An antibody Fv against 2,4-dihydroxyhept-2-ene-1,7-dioic acid aldolase

The starting design is an antibody Fv with these variable domains: VH: QVQLVQSGAEVKKPGASVKVSCKAFGYTFTTHEIHWVRQAPGQGLEWVGWINPYEDLTNYAQKFQGRVTMTRDTSISTAYMELSRLRSDDTAVYYCARYDFLQLALDIWGQGTMVTVSS VL: DIQMTQSPSSVSASVGDRVTIACRASESIGLNLNWYQQRPGKAPQLLIYAIRRLQSGVPSRFSGSGSGTDFTLTINSLQPEDFATYYCQQSKSLRLTFGGGTKLEIK

It sits on a largely helical face of its target, 2,4-dihydroxyhept-2-ene-1,7-dioic acid aldolase from Pseudomonadota: MSLNATAHVPTDTPGRYIGRLCKHFAHKLPVSHDETSGRIEFDGGVCLLKAENQGLSLRVESAREETLERLKQVVASHFERFAWQEALQLDWQ

This is the structural model for those sequences.
């Protein structure tokens, strides 16, 4: 019964963003990743990352709508700060 | 104990530069952005910019573009803010603050550094 | 940049009173609204994040509410140590902005 949201960002370097996001959160949260995928376990939810379709796919999941909305904002804020010079932004669906 | 400790008060003349330091204790310095916020006497809080010490990336408020430079030395867990071409309305207390990505908020603040610019 | 408008600019109240402080964003900011308390001569301290979540050590008489563009900080049963200036702040943008502050004076 999980709610979810997804985003996809075209990029030539999805593995770089997977690595950056996962390594940053690994200091605080349970994280696993390789060059093409990542999983970040938040309190009350999860973020999944995948290099696919000529870019980076992100998915956040939570049982609660407020928690889902917060995860979207935490993940997007962090990604967009790493990517601000490249003007990449997440559009959650 | 997590804390940020800033350098001491500075008195400067117009046209000079000032460099304020902010040393981090009790956490891994590279895991959080450091933001700089100033407060002129009797006034509110004004955001100056941030530095990501891991990536050495910065973002500055438009008002300060071209006058502010934020740097860091990860070997001593210290962030710096340098403001050039000082003028009297730059007189303020300058705070460094740690930005927490989980809270999306400035959760730890330094004690502030008074910078006085007088002719 | 996202502008934050705070009202009132000051308020006088008595110990035990309920006080509310308003904050408005120039565009929708989602959950990205924080409140800081600054006591005279001290650095600001994080009070509330994500609209309503209390920072560790903050008494339960403080609460936050609102959504979208309109937000409120409430202090129930005002105490003498609550004499301070309160700032709202948005973190939706990479460039943070603060409200103008509300000075709370205890009668």
């Amino acid at each position: 019964m999980s709610l979810n949201a997804t985003a996809h960002v075209p990029t030539d370097t999805p593995g770089r963003y997977i690595g950056r996001l996962c390594k940053h959160f690994a200091h605080k949260l349970p994280v696993s990743h390789d060059e093409t995928s990542g999983r970040i376990e938040f309190d009350g939810g999860v973020c999944l990352l995948k290099a696919e379709n000529q870019g980076l796919s992100l998915r956040v999941e939570s049982a609660r709508e407020e928690t889902l909305e917060r995860l979207k904002q935490v993940v997007a804020s962090h990604f967009e700060r790493f990517a601000w010079q490249e003007a990449l932004q997440l559009d959650w669906q | 104990q997590v804390q940020l400790v800033q350098s001491g008060a500075e008195v400067k003349k117009p046209g000079a530069s000032v460099k304020v330091s902010c040393k981090a204790f009790g956490y891994t310095f590279t895991t959080h952005e450091i933001h700089w916020v100033r407060q002129a006497p009797g006034q509110g809080l004004e955001w100056v910019g941030w530095i990501n010490p891991y990536e050495d990336l910065t973002n500055y408020a438009q008002k300060f573009q071209g006058r502010v430079t934020m740097t860091r030395d990860t070997s001593i867990s210290t962030a710096y803010m340098e403001l050039s071409r000082l003028r009297s309305d730059d007189t303020a207390v300058y705070y460094c603050a740690r930005y927490d990505f989980l809270q999306l908020a400035l959760d730890i603040w330094g004690q502030g550094t008074m910078v006085t610019v007088s002719s | 940049d996202i502008q934050m408008t705070q009202s009132p600019s000051s308020v006088s109240a008595s110990v035990g009173d309920r006080v509310t402080i308003a904050c408005r964003a120039s565009e929708s900011i989602g959950l990205n609204l924080n409140w800081y308390q600054q006591r005279p001569g001290k650095a600001p301290q994080l009070l509330i994040y994500a609209i309503r979540r209390l920072q560790s050590g903050v008494p339960s008489r403080f609460s936050g509410s609102g959504s979208g563009t309109d937000f409120t900080l409430t202090i129930n049963s005002l105490q003498p140590e609550d004499f301070a200036t309160y700032y709202c702040q948005q973190s939706k943008s990479l460039r943070l902005t603060f409200g103008g502050g509300t000075k709370l004076e205890i009668k």

H: and L: mark the binder's heavy and light chains, target residues have no prefix, and numbering runs sequentially along each chain. All structures and binding effects here come from computation, not experiment.

The third heavy-chain loop lays H:Phe101, H:Leu102 and H:Leu104 against the target. Around it, salt bridges join H:Glu33 to Arg81, H:Glu55 to Arg20, H:Asp100 to Lys28, and both L:Arg52 and L:Arg53 to Glu66. Each variant is made from, and compared with, the best design so far, called the template.

1. Is the variant with H:p.Trp50Tyr and L:p.Leu31Tyr a predicted improvement over the template? No, it's on par, and the template stays. The smaller ring of H:Tyr50 loses Trp84. L:Tyr31 keeps Glu69 but trades Arg70 and Gln73 for Glu66, while L:Lys92 gains a backbone hydrogen bond with Gln73. Gains may offset losses.

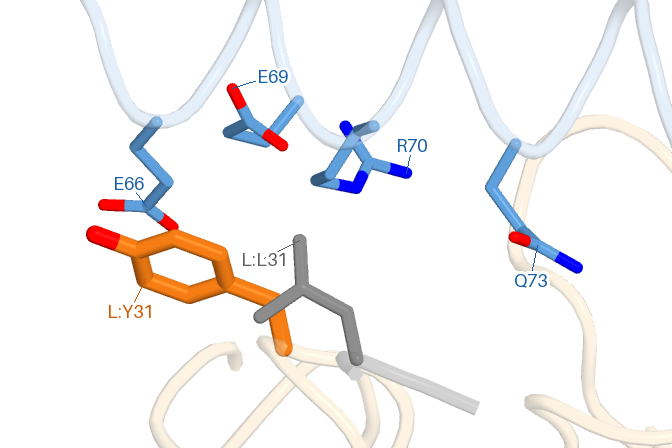
L:p.Leu31Tyr beside Glu66, Glu69, Arg70 and Gln73, with the old side chain gray, the new one orange and target residues blue. These views use one predicted model apiece and draw its polar contacts as dashes; the discussion ignores those that don't recur across predictions.

2. Would combining H:p.Leu57Asp, H:p.Tyr99Leu, L:p.Gly30Leu and L:p.Leu94Ala be a step backward? Yes, predicted binding worsens greatly, and the variant cannot be placed reliably. In the template, H:Tyr99 rests on Arg81 and L:Leu94 on Glu80, Arg81 and Trp84, while the other two positions only graze the target. Lost packing around Arg81 is plausible, but no single mutation can be blamed.

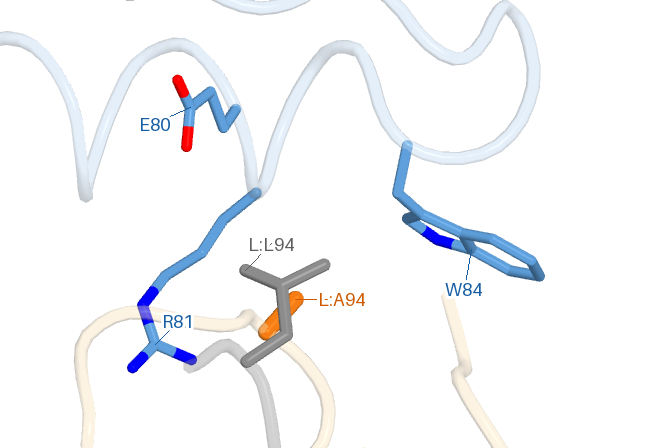
L:p.Leu94Ala with target residues Glu80, Arg81 and Trp84.

3. Which word fits predicted binding with H:p.Leu57Ile and L:p.Arg53Lys, stronger or weaker? Neither; it is about equal. H:Ile57 stays marginal, as the leucine is, and H:Trp50 picks up Arg81. L:Lys53 gives up the Glu66 salt bridge but also escapes the like charge of Arg70, effects that may cancel.

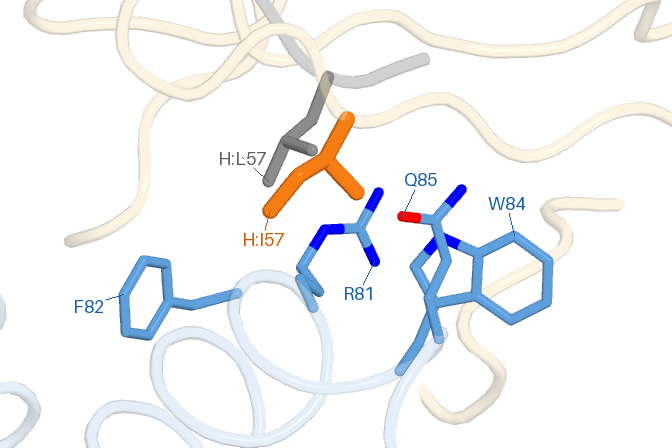
H:p.Leu57Ile with target residues Arg81, Phe82, Trp84 and Gln85.

4. Does pairing H:p.Tyr99Phe with L:p.Arg53Lys favour modelled binding or disfavour it? Neither, it seems. H:Phe99 lies against Arg81 just as tyrosine does, suggesting that the hydroxyl is dispensable. L:Lys53 again has no lasting contact with the target.

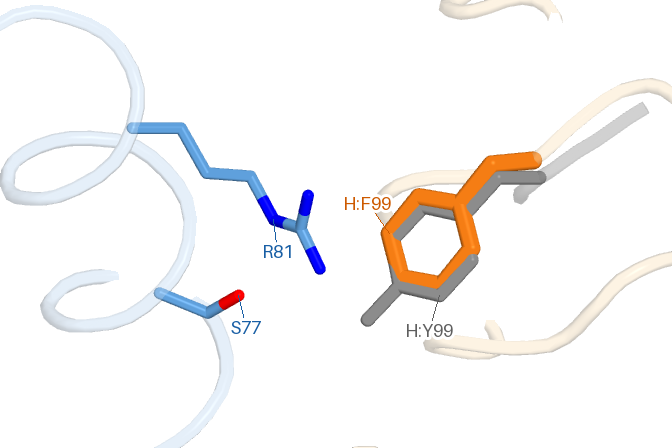
H:p.Tyr99Phe near the target's Ser77 and Arg81.

5. True or false: would H:p.Asn52Trp, H:p.Leu57Lys, L:p.Leu31Lys and L:p.Tyr49Gln together boost affinity? False; predicted affinity falls sharply, and no dependable pose emerges. In the template, both heavy-chain positions brush Phe82, and both light-chain positions lean on Arg70. A bulky tryptophan or new lysines near target arginines could be at fault, but the cause is unresolved.

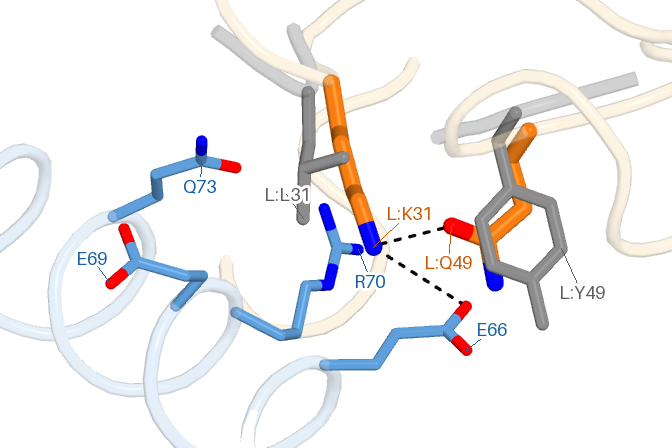
L:p.Leu31Lys and L:p.Tyr49Gln with target residues Glu66, Glu69, Arg70 and Gln73.

6. Is the variant with H:p.Leu102Phe and H:p.Leu104Phe expected to improve on the template? No, it's a large step backward. H:Leu102 normally nestles against Phe25, Lys28 and Phe42, and H:Leu104 against Gln73 and Val74. The variant's placement is uncertain; rigid rings, though still hydrophobic, may not fit where the leucines do.

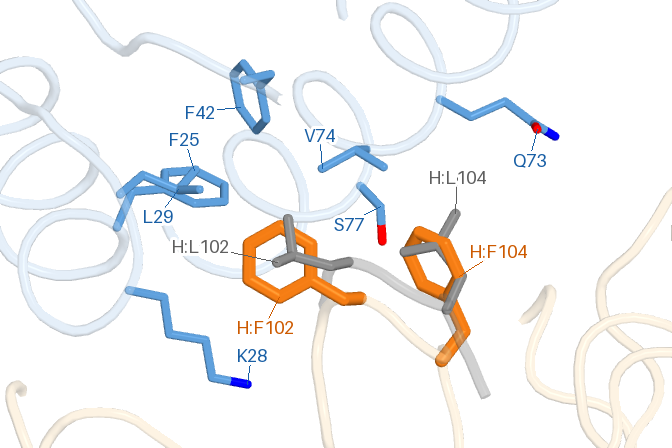
H:p.Leu102Phe and H:p.Leu104Phe among target residues including Phe25, Lys28, Phe42, Gln73 and Val74.

7. Would H:p.Glu33Asp set this binder back? Yes, computed binding becomes far worse. Both acids pack against Arg81 and form a salt bridge with it, so the contacts do not explain the drop. Perhaps aspartate, one methylene shorter, reaches the arginine only with poorer geometry.

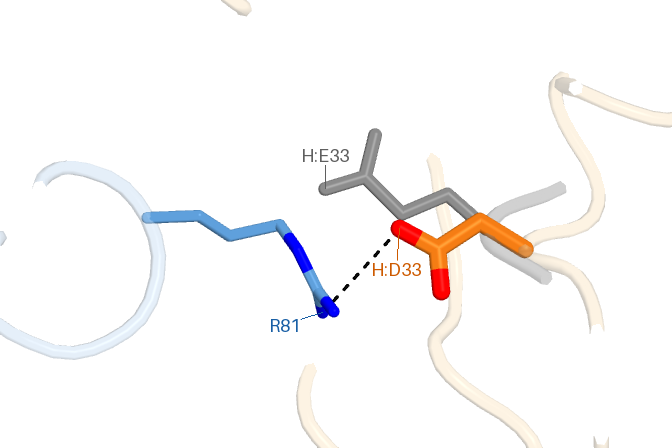
H:p.Glu33Asp beside the target's Arg81.

8. Is modelled binding stronger or weaker with H:p.Leu104Trp? Much weaker. Leucine fits against Gln73 and Val74, whereas the tryptophan variant has no trustworthy pose. This mutation stands alone, so the loss belongs to this position, probably because the helix leaves too little room for an indole.

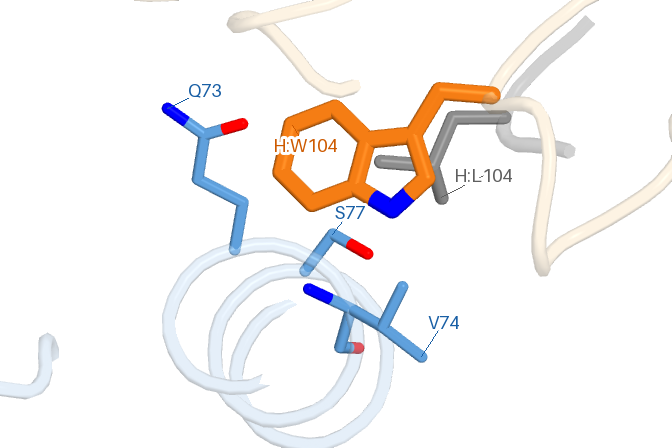
H:p.Leu104Trp with target residues Gln73, Val74 and Ser77.

9. Do H:p.Tyr99Ser and L:p.Asn32Ser together favour binding or disfavour it? They are predicted to disfavour it heavily. One removes the ring lying on Arg81, and the other shortens a side chain that hydrogen-bonds to Gln73. The new contacts cannot be read reliably, and this pair alone does not separate the two effects.

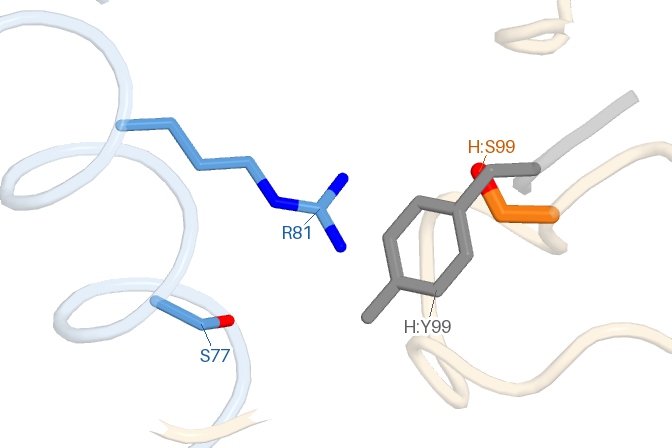
H:p.Tyr99Ser near the target's Ser77 and Arg81.

10. True or false: would H:p.Phe101His with L:p.Tyr49Gln raise affinity? False; computed affinity stays level. H:His101 keeps His24 and His78 but lets go of Arg81, and L:Gln49 replaces packing on Arg70 with a hydrogen bond. H:Leu102 loses Lys28, while H:Trp50 gains Arg81 and H:Leu57 gains Phe82, apparently an even exchange.

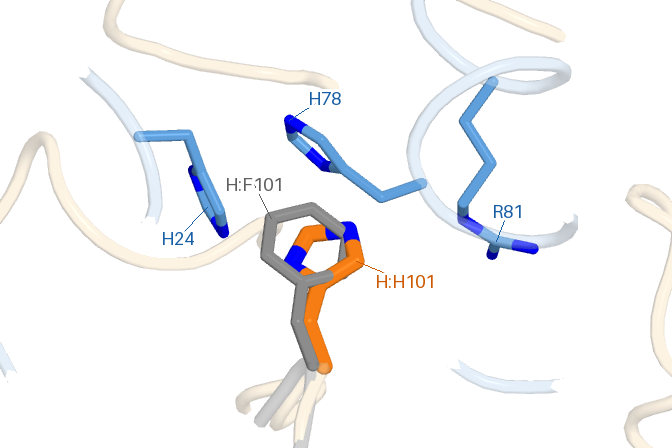
H:p.Phe101His with target residues His24, His78 and Arg81.

11. Is the L:p.Asn32Ser variant an improvement over the template, which is still the starting design? Yes, a predicted improvement, and it becomes the template. Serine keeps the hydrogen bond to Gln73, while H:Trp50 now meets Arg81 and H:Tyr54 meets Arg20. The shorter side chain may let the whole Fv settle better. This also points to H:p.Tyr99Ser as the likely problem in variant 9.

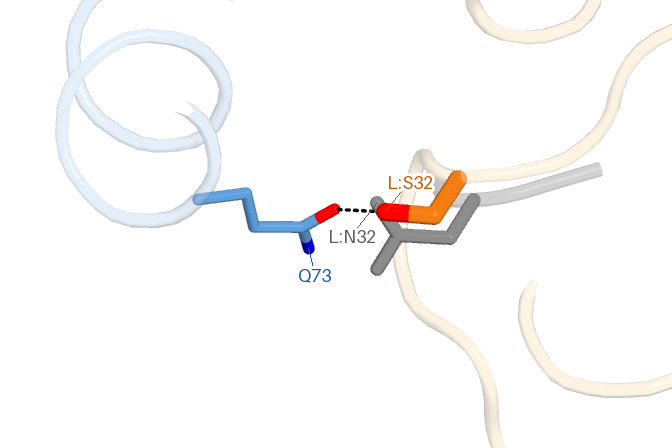
L:p.Asn32Ser beside the target's Gln73.

12. Would L:p.Arg52Lys with L:p.Ser93Arg be a step backward? Yes, modelled binding worsens, so neither is kept. L:Lys52 preserves the Glu66 salt bridge, and L:Arg93, like the serine, only skims Arg81. The losses lie elsewhere: a hydrogen bond from H:His35 to Arg81, and the recently gained H:Trp50 and H:Tyr54 contacts. Extra positive charge near Arg81 may unsettle that region, though neither mutation is tested alone.

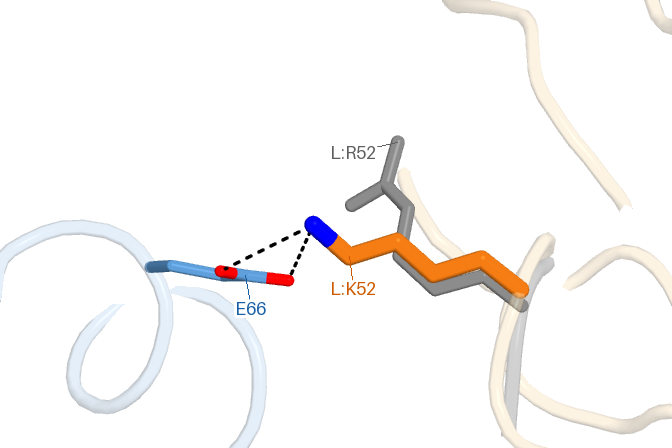
L:p.Arg52Lys beside the target's Glu66.

13. Which word describes expected binding with H:p.Thr31His, H:p.Tyr54Asp, H:p.Asp100Glu and L:p.Lys92Gly, stronger or weaker? Stronger, and all four enter the template. H:His31 still packs against His27 and now hydrogen-bonds to it, replacing a backbone bond with His24. H:Asp54 leaves Arg20 and lightly touches Lys23, H:Glu100 keeps the Lys28 salt bridge, and L:Gly92, like the lysine, makes no stable contact. Elsewhere, H:Phe101 gains Lys28, L:Ile29 forms a backbone hydrogen bond with Gln73, and L:Arg53 regains its Glu66 salt bridge. A more negative binder may suit this largely basic surface, but the credit belongs to the group.

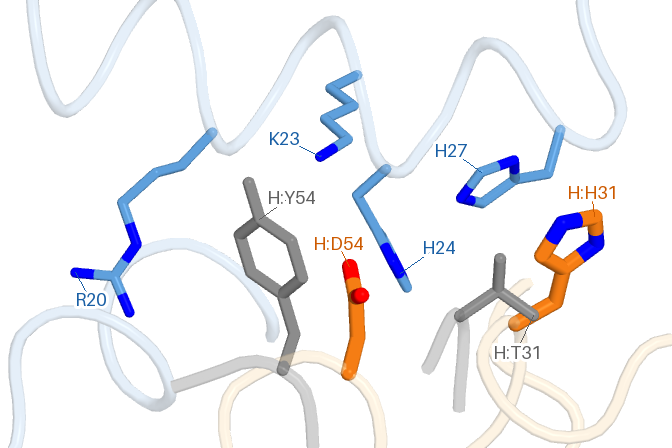
H:p.Thr31His and H:p.Tyr54Asp with target residues Arg20, Lys23, His24 and His27.

14. Does L:p.Arg53Asn favour predicted binding or disfavour it? Neither, it seems, so arginine stays. Asparagine makes no persistent contact, giving up both the attraction to Glu66 and the likely repulsion from Arg70. As the lysine variants also suggest, this position contributes little on balance.

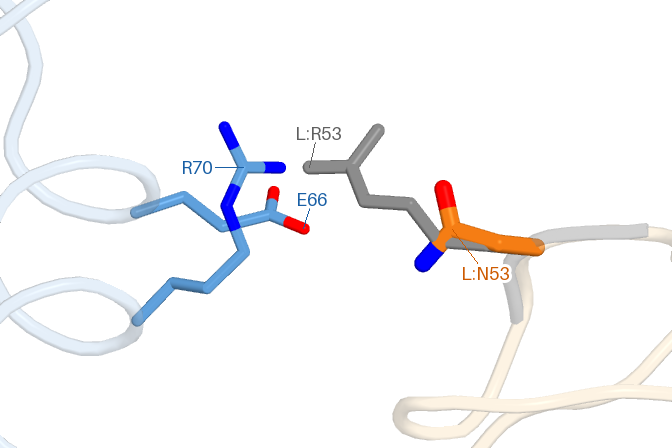
L:p.Arg53Asn near the target's Glu66 and Arg70.

15. True or false: would H:p.Thr58Asn, H:p.Leu102Trp, H:p.Leu104Phe and L:p.Ser93Gly boost affinity? False; expected affinity drops steeply. H:Trp102 shifts from the leucine's Phe25, Lys28 and Leu29 to Phe42, Arg70, Leu71 and Val74, and H:Phe104 swaps Ser77 for Gln73. H:Asn58 loses the backbone hydrogen bond with Trp84, and L:Gly93 a faint touch on Arg81. Despite some new packing nearby, the His27 hydrogen bond and Lys28 salt bridge also vanish. The larger rings may displace the loop, although no mutation is isolated.

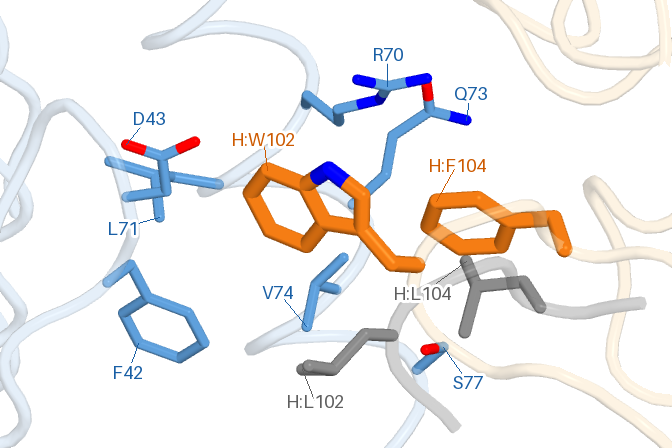
H:p.Leu102Trp and H:p.Leu104Phe among target residues including Phe42, Arg70, Leu71, Gln73 and Val74.

16. Is the variant with H:p.Phe101Gly and L:p.Ala50Phe a computed improvement over the template? Yes, and both mutations are carried forward. Glycine surrenders the ring's packing on His24, Phe25, Lys28 and His78. L:Phe50 reaches Arg70 and Val74, where alanine has no steady contact, and L:Leu31 gains packing on Gln73 as L:Ile29 loses its bond there. The new ring may repay the lost one, or glycine may relax the loop; the pair cannot tell us which.

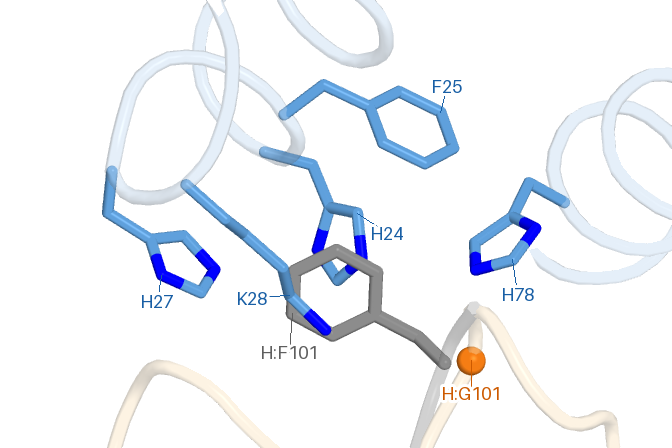
H:p.Phe101Gly with target residues His24, Phe25, His27, Lys28 and His78.

Variant 16 is the best design overall, predicted to bind far better than the start through a confidently modelled interface: VH: QVQLVQSGAEVKKPGASVKVSCKAFGYTFTHHEIHWVRQAPGQGLEWVGWINPDEDLTNYAQKFQGRVTMTRDTSISTAYMELSRLRSDDTAVYYCARYEGLQLALDIWGQGTMVTVSS VL: DIQMTQSPSSVSASVGDRVTIACRASESIGLSLNWYQQRPGKAPQLLIYFIRRLQSGVPSRFSGSGSGTDFTLTINSLQPEDFATYYCQQSGSLRLTFGGGTKLEIK

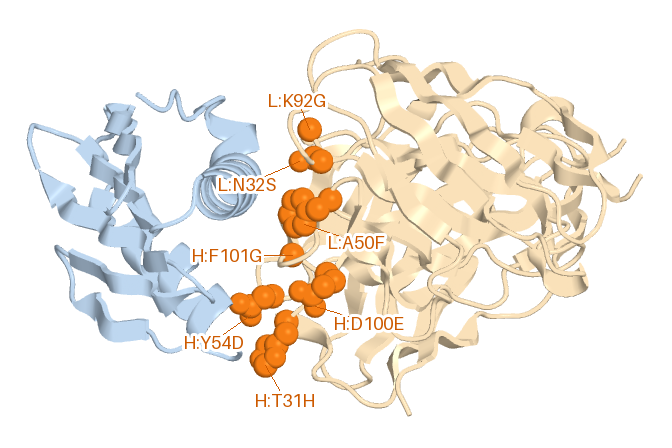
The final complex, with the target pale blue, the binder pale orange and side chains that differ from the start as orange spheres.

This design carries H:p.Thr31His, H:p.Tyr54Asp, H:p.Asp100Glu, H:p.Phe101Gly, L:p.Asn32Ser, L:p.Ala50Phe and L:p.Lys92Gly.

The predictions favour acids facing the target's basic residues: H:Glu33 for Arg81, H:Glu55 for Arg20, H:Glu100 for Lys28 and H:Asp54 for Lys23, all salt bridges in the final model. Arg81 appears to be a hub, hydrogen-bonded to H:His35 and enclosed by H:Trp50, L:Leu94 and the aromatic ring of H:Tyr99. Beside it, H:Leu57 covers Phe82 and Trp84.

They also favour medium-sized aliphatic side chains, with H:Leu102 against Phe25 and Phe42 and H:Leu104 against Val74, and the small polar L:Ser32 at Gln73. L:Arg52 pairs with Glu66, while H:His31 on His27 and L:Phe50 on Arg70 and Val74 are supported only as parts of combinations. H:Phe101 and L:Arg53 appear replaceable.

The predictions argue against shortening H:Glu33, removing the ring of H:Tyr99, putting aromatic bulk in place of H:Leu104 and possibly H:Leu102, and, more tentatively, adding positive charge near Arg81.